The target is a DUF7660 domain-containing protein from Bacteroidota: MTRKEFIEFIKEFRNDLENNKSEWENQTLENFLEAMERYTEDIQGYYDNFDFKMNADEPSWENFMNILIGSSIYE

The starting nanobody, numbered sequentially like the target: EVQLLESGGGEVQPGGSLRLSCAASGFISARSLMSWYRQAPGKQREWVSHIISGFEAYYAESVKGRFTISRDNAKNTLYLQMSSLRAEDTAVYYCARAFLGRPGEGDVWGQGTLVTVKP

The predicted pose of the binder on its target:
Amino acid sequence: MTRKEFIEFIKEFRNDLENNKSEWENQTLENFLEAMERYTEDIQGYYDNFDFKMNADEPSWENFMNILIGSSIYE
Amino acid sequence: EVQLLESGGGEVQPGGSLRLSCAASGFISARSLMSWYRQAPGKQREWVSHIISGFEAYYAESVKGRFTISRDNAKNTLYLQMSSLRAEDTAVYYCARAFLGRPGEGDVWGQGTLVTVKP
């Protein structure tokens, strides 16, 4: 995943918030950051469940994108 | 409520190609994990491919290089382009929507479409 692709994801992510806010579990900055902390701690388990063959300890654009997605929905 | 409907299945000769479609009746979030699974008669359902947001695609080893997953978020449609088809690819193919951070919660399955690769 390139930096340009990550920017395109961010555009889609912002558009999703604007158009589908009621589907977001974590809609405030405070809730989003709290969920981000918890989800980042747990994310390796979700990679293993879906057989993604990813290492959450290695920084990457893919890991960061997945963390942002999970932060919007993690309870 | 999102409903998924697969289409594009049929009979094909070995080495042939098919394109499966999965139409959603509602919005498919860029946050969704979209997948194809398949089930041959008398066998367990198996994973074929995953795609997240259109940027991360993953494939089972048995289909890698032959199948391509894609999604068109504007049309709420998931695709599976299948090529170099083999007899072992004969199965009912299902599309599914899930969320990576909520396994099992909010999962939606289609009814399936039959692909038959003739001997």
């Amino acid at each position: 995943m390139t930096r340009k692709e990550f920017i395109e994801f961010i555009k889609e992510f912002r558009n999703d918030l604007e158009n589908n806010k009621s589907e977001w579990e974590n809609q405030t900055l405070e809730n989003f950051l709290e969920a981000m902390e918890r989800y980042t701690e747990d994310i390796q388990g979700y990679y293993d469940n879906f057989d993604f063959k990813m290492n959450a300890d290695e920084p990457s654009w893919e890991n960061f994108m997945n963390i942002l997605i999970g932060s919007s929905i993690y309870e | 409520e999102v409903q998924l409907l697969e289409s594009g299945g049929g009979e094909v000769q070995p080495g042939g190609s098919l394109r499966l479609s999965c139409a959603a009746s509602g919005f498919i979030s860029a946050r969704s994990l979209m997948s194809w699974y398949r089930q041959a008669p008398g066998k367990q359902r198996e994973w074929v491919s995953h795609i997240i947001s259109g940027f991360e695609a993953y494939y089972a080893e048995s289909v890698k290089g032959r199948f391509t997953i894609s999604r068109d978020n504007a049309k709420n449609t998931l695709y599976l382009q299948m090529s170099s088809l083999r007899a072992e690819d004969t199965a009912v193919y299902y599309c599914a929507r899930a969320f990576l951070g909520r396994p099992g919660e909010g999962d939606v399955w289609g009814q399936g479409t039959l692909v038959t690769v003739k001997p």

All structures and binding changes here are computed, not measured.

The first candidate is F99→T in CDR3, where the phenylalanine rests against the target's I73. I'd call it a predicted loser against the parent sequence, meaning the best design so far. The model cannot place it confidently, so there are no contacts to explain why.

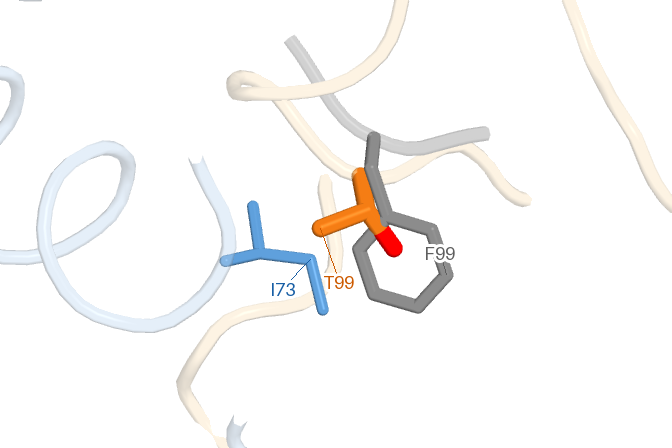
F99→T by target I73, with the old side chain gray, the new one orange and the target's residues blue. Here and below, any dashes link polar atoms that lie close in one sampled model; a bond that most other predictions lack is treated as absent in the text.

Next door, L100→I changes a leucine nestled among the target's Y46, Y47, F50, F52 and N66. This sequence is predicted to bind more loosely. Its pose is also uncertain, but since the two residues are isomers, shape probably matters.

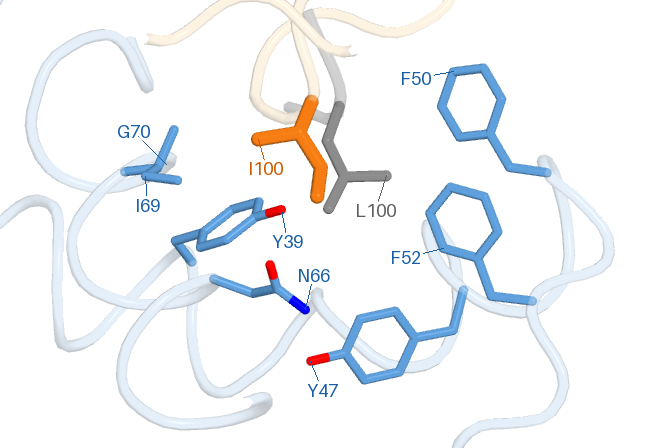
L100→I among target Y47, F50, F52 and N66.

In CDR2, E56→S replaces a glutamate that hydrogen-bonds to target N66 and touches M65 and the like-charged E62. The modelled interface is likely as good as the parent's, and the parent stays. Serine hydrogen-bonds to E62 but loses M65 and N66, perhaps an even trade.

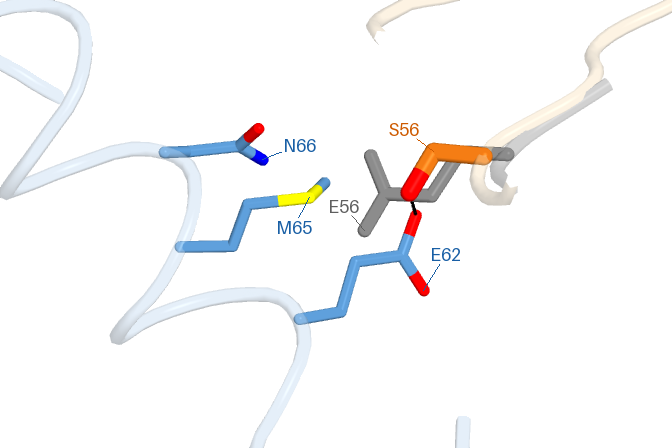
E56→S near target E62, M65 and N66.

A30→V enlarges a CDR1 residue that touches only the target's E12. In the model, this binder outperforms the parent sequence and replaces it. Valine also reaches F9, F13 and D16, suggesting that its extra methyl groups fill spare room along that target helix.

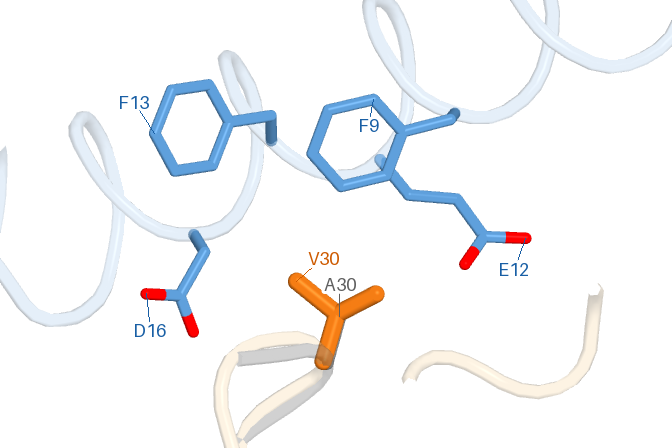
A30→V against target F9, E12, F13 and D16.

L100→I returns on this parent, where leucine still meets target Y46, Y47, F50, F52 and N66. The prediction is likely looser binding. Isoleucine only grazes the target, and the binder's L33 and P103 each lose an aromatic contact. Branching nearer the backbone seems to fit this patch poorly.

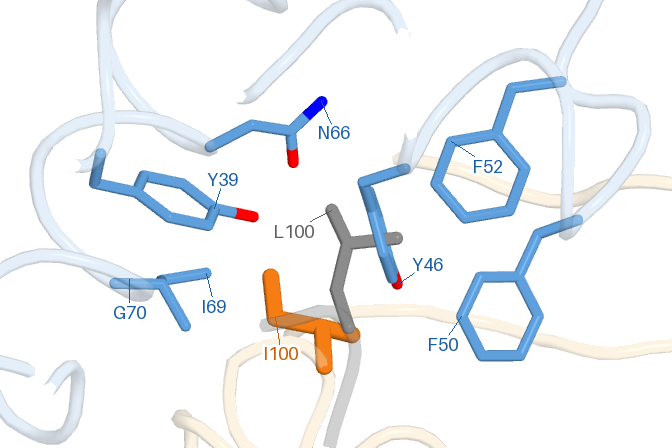
L100→I among target Y39, Y46, F50 and F52.

F27→R puts a charge in CDR1, where the ring leans on the target's N20. This variant is expected to bind better and becomes the parent. Arginine hydrogen-bonds to N20 and forms salt bridges with target D16 and E23, so complementing this acidic patch probably explains the gain.

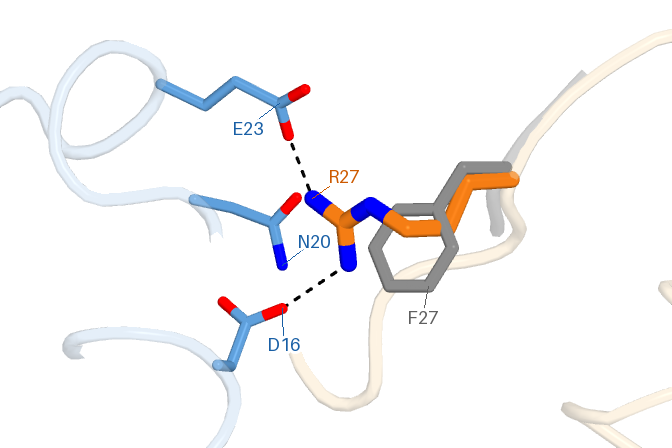
F27→R beside target D16, N20 and E23.

R31→K alters a CDR1 arginine that lies against target F13, W24 and I73, pairs with D16 and E25, and hydrogen-bonds to E23 and S72. I'd call it neutral for predicted binding, so arginine stays. Lysine keeps the packing and pairs with D16 and E23, apparently doing much the same job.

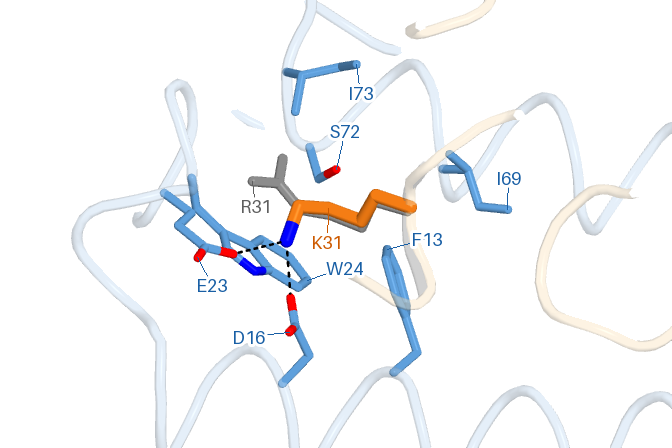
R31→K among target F13, D16, E23 and W24.

G101→S adds a side chain where CDR3 just brushes the target's Y39, Y46 and Y74. The resulting sequence is predicted to bind less tightly. Serine presses on Y39, while the binder's R31 loses hydrogen bonds to the target backbone. Even a small addition may shift how the binder sits.

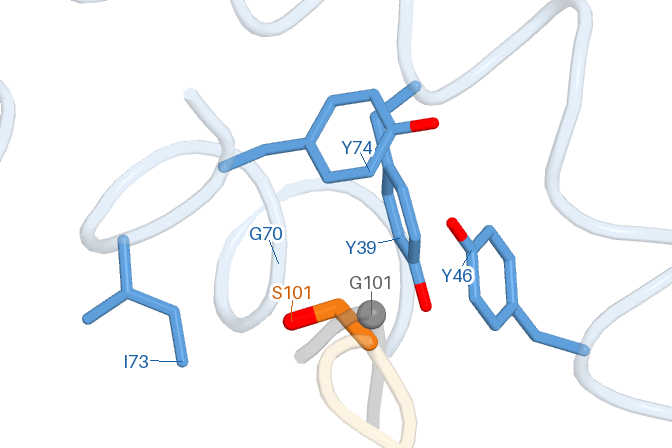
G101→S near target Y39, Y46 and Y74.

One candidate combines Y58→N in CDR2 with E105→G in CDR3. The tyrosine lies against target F52 and M54, while the glutamate has no steady partner. The computed interface is likely better than the parent's, and both mutations carry forward.

Asparagine only skims F52 and glycine makes no lasting contact, but the binder's E56 gains packing with target F52 and a hydrogen bond to N66. That adjustment may help, as might shedding negative charge near an acidic target. Neither mutation can be credited alone.

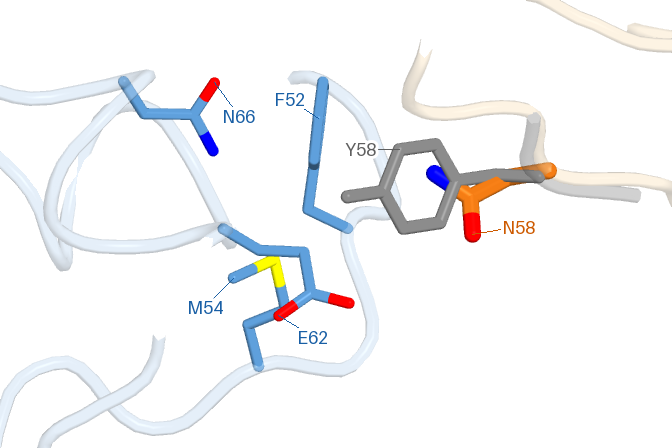
Y58→N near target F52, M54, E62 and N66.

F55→V shrinks a CDR2 residue spread across the target's M1, E5, E8, F9 and E12. The modelled binder performs like the parent, which is kept. Valine retains only M1 but picks up target M65, possibly offsetting the loss.

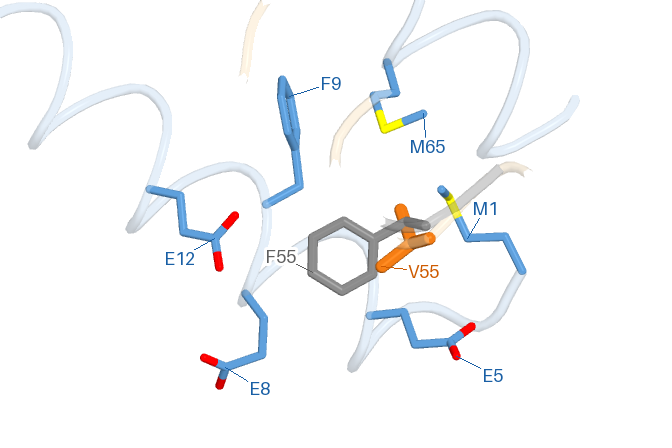
F55→V with target M1, E5, E8, F9, E12 and M65.

G101→H places a ring where glycine skirts target Y39, Y46, I73 and Y74. The prediction is a binder likely far looser than the parent. Histidine contacts Y39 and I73, but the binder's V30 and R31 lose target F13 and W24, respectively. Bulk here may pry CDR1 out of place.

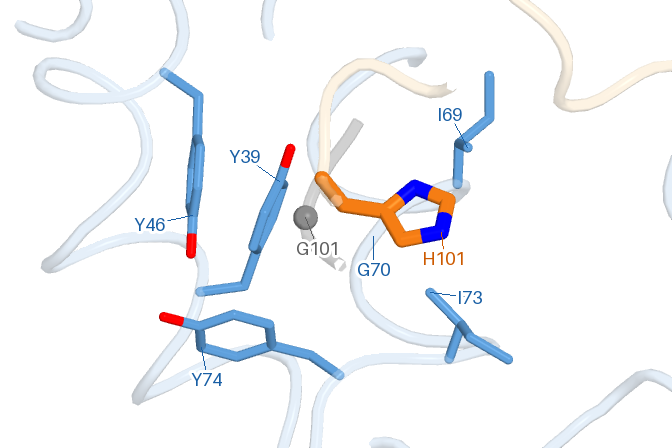
G101→H among target Y39, Y46, I73 and Y74.

G101→V tries a branched hydrophobic group at the same lightly touching position. For this variant, predicted binding is far worse. Valine meets target Y39, G70 and I73, while the binder's L33 and E56 lose target F52. Together, the substitutions suggest a need for glycine's small size or backbone freedom.

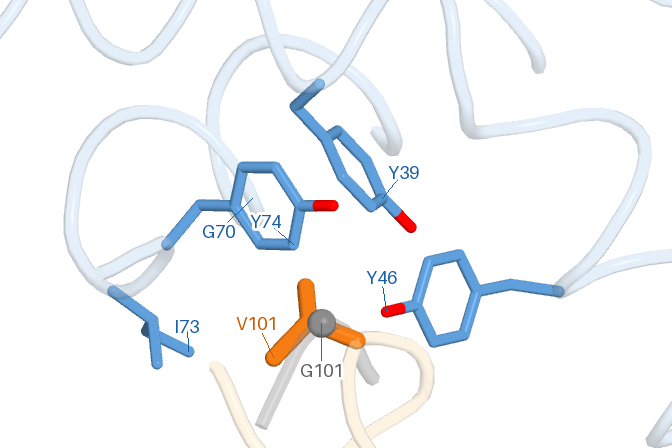
G101→V against target Y39, G70 and I73.

F99→Y adds a hydroxyl to the ring resting on target I73. I'd call this a predicted draw, leaving the parent unchanged. Tyrosine keeps that contact, and given threonine's result, the large ring is probably what counts.

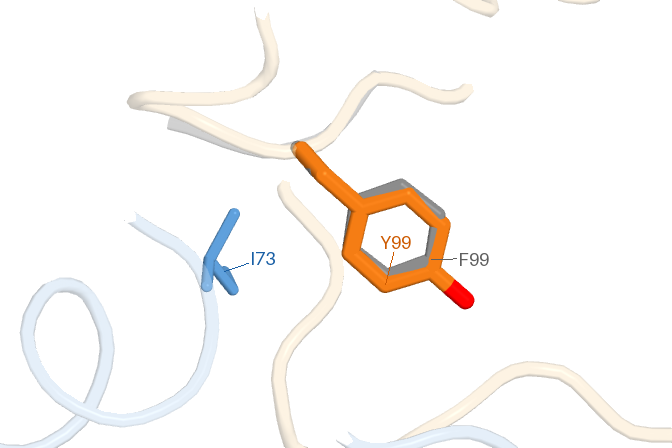
F99→Y beside target I73.

R31→Q removes the charge that pairs with target D16 and E25, beside F13 and W24. The sequence containing it is expected to bind more loosely. Glutamine holds on to target S72 and I73 but loses the salt bridges and aromatic packing. Since lysine is tolerated, length plus positive charge seems to be the requirement.

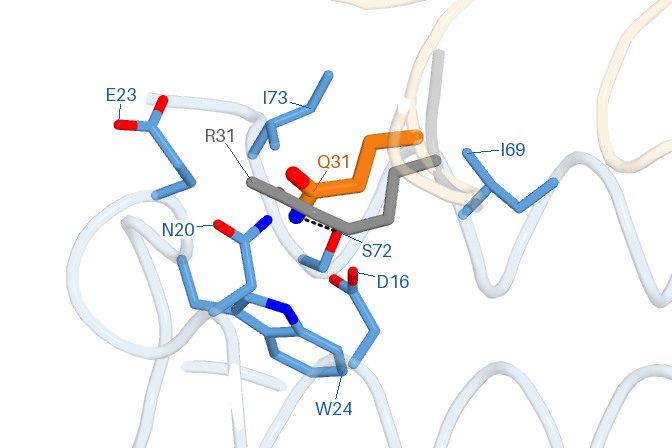
R31→Q near target D16, W24, S72 and I73.

L33→M in CDR1 comes with E56→W in CDR2. Leucine touches target F50 and F52, and glutamate meets F52, E62 and N66. The predicted interface likely equals the parent's, and neither mutation is kept. Methionine preserves leucine's contacts, while tryptophan swaps the N66 hydrogen bond for packing against target M54 and M65. Their effects could be small or could cancel.

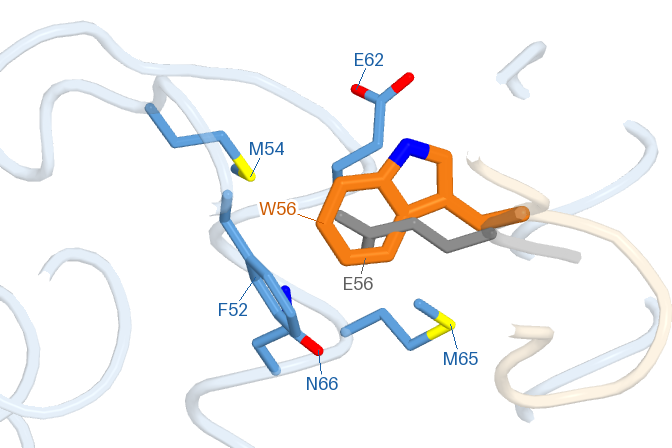
E56→W among target F52, M54, E62, M65 and N66.

G54→E adds an acid at a CDR2 position with no steady target contact. This binder is computed to outperform the parent sequence and takes its place. The contacts don't explain why: the glutamate merely sits near the target's E12, which should repel it.

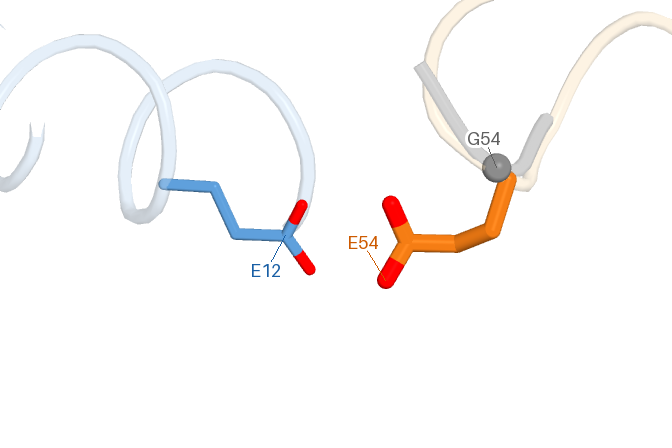
G54→E near target E12.

R102→K changes the CDR3 residue that forms a salt bridge with target E25. Predicted binding is likely on par with the parent, so arginine remains. Lysine keeps the bridge and touches target I73, suggesting that either positive side chain will serve.

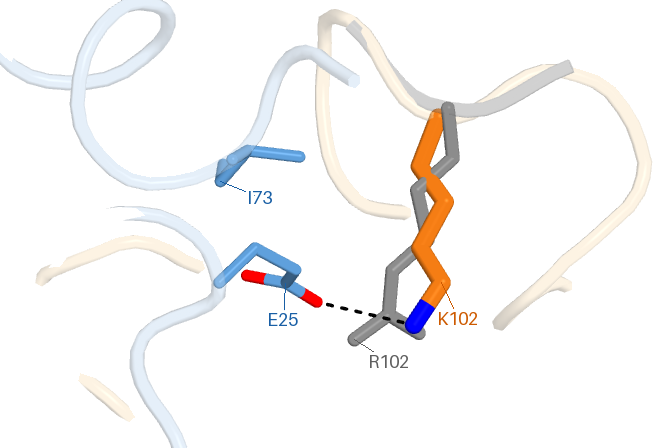
R102→K with target E25 and I73.

F55→V comes up again, now beside the binder's E54, with the ring covering target M1, E5, E8 and F9. This variant is predicted to bind worse. Valine contacts target M1 and M65 just as before, so the ring's value may depend on its neighbors in the binder.

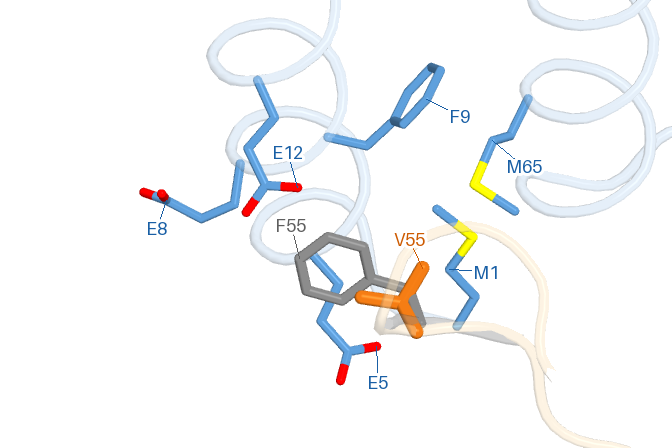
F55→V with target M1, E5, E8, F9 and M65.

R31→K is paired with I52→V in CDR2. Arginine's target partners include F13, D16, W24 and E25, and isoleucine touches target F52 and I69. I'd call the pair neutral for predicted binding, and the parent stands. Lysine again bridges to target D16 and E23, while valine trades I69 for M65, so both plausibly preserve the chemistry that matters.

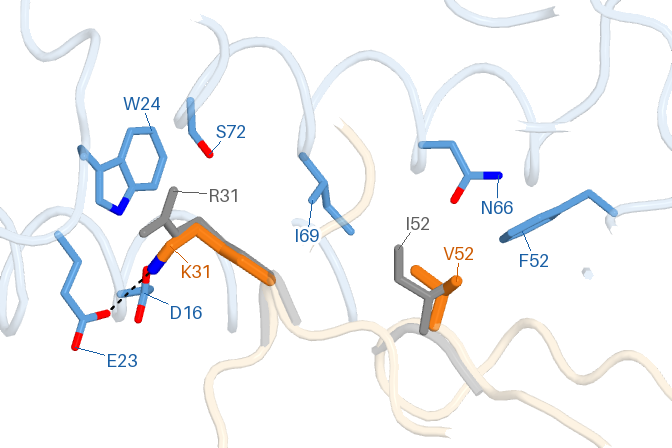
R31→K and I52→V with target D16, E23, W24, F52 and I69.

The best design of the series carries F27→R, A30→V, G54→E, Y58→N and E105→G. It has a confidently modelled interface and is predicted to bind far better than the start.

Its sequence is: EVQLLESGGGEVQPGGSLRLSCAASGRISVRSLMSWYRQAPGKQREWVSHIISEFEANYAESVKGRFTISRDNAKNTLYLQMSSLRAEDTAVYYCARAFLGRPGGGDVWGQGTLVTVKP

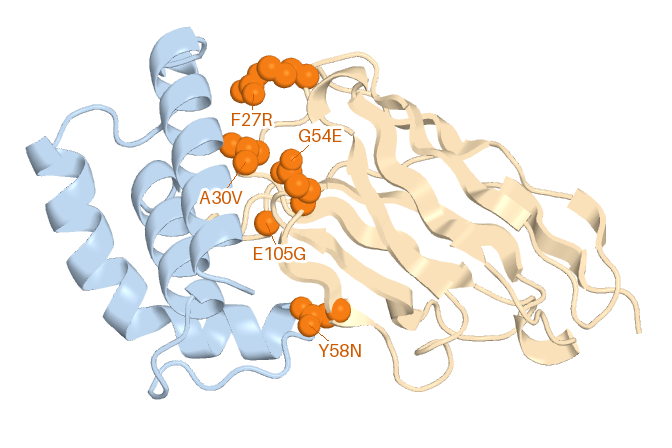
The whole final complex, with the target pale blue, the binder pale orange and side chains that differ from the start as orange spheres.

So what does this target want? In CDR1, the predictions favor long, positive side chains at 27 and 31, facing the target's acidic D16, E23 and E25, and a valine at 30 against the helix bearing F9 and F13. Arginine and lysine do about equally well at binder positions 31 and 102.

Elsewhere, they favor well-shaped hydrophobic packing: the binder's L100 against target Y46, F50 and F52, supported by its own L33 and I52, and an aromatic ring at 99 over target I73. Phenylalanine is the safer choice at binder position 55, while 56 appears permissive. E54 and the N58/G105 pair are also favored in the binder, for less certain reasons.

The binder changes they discourage are glutamine at 31, threonine at 99, isoleucine at 100 and, above all, added bulk at 101, where the final design's glycine sits close enough to hydrogen-bond through its backbone to the target's Y46.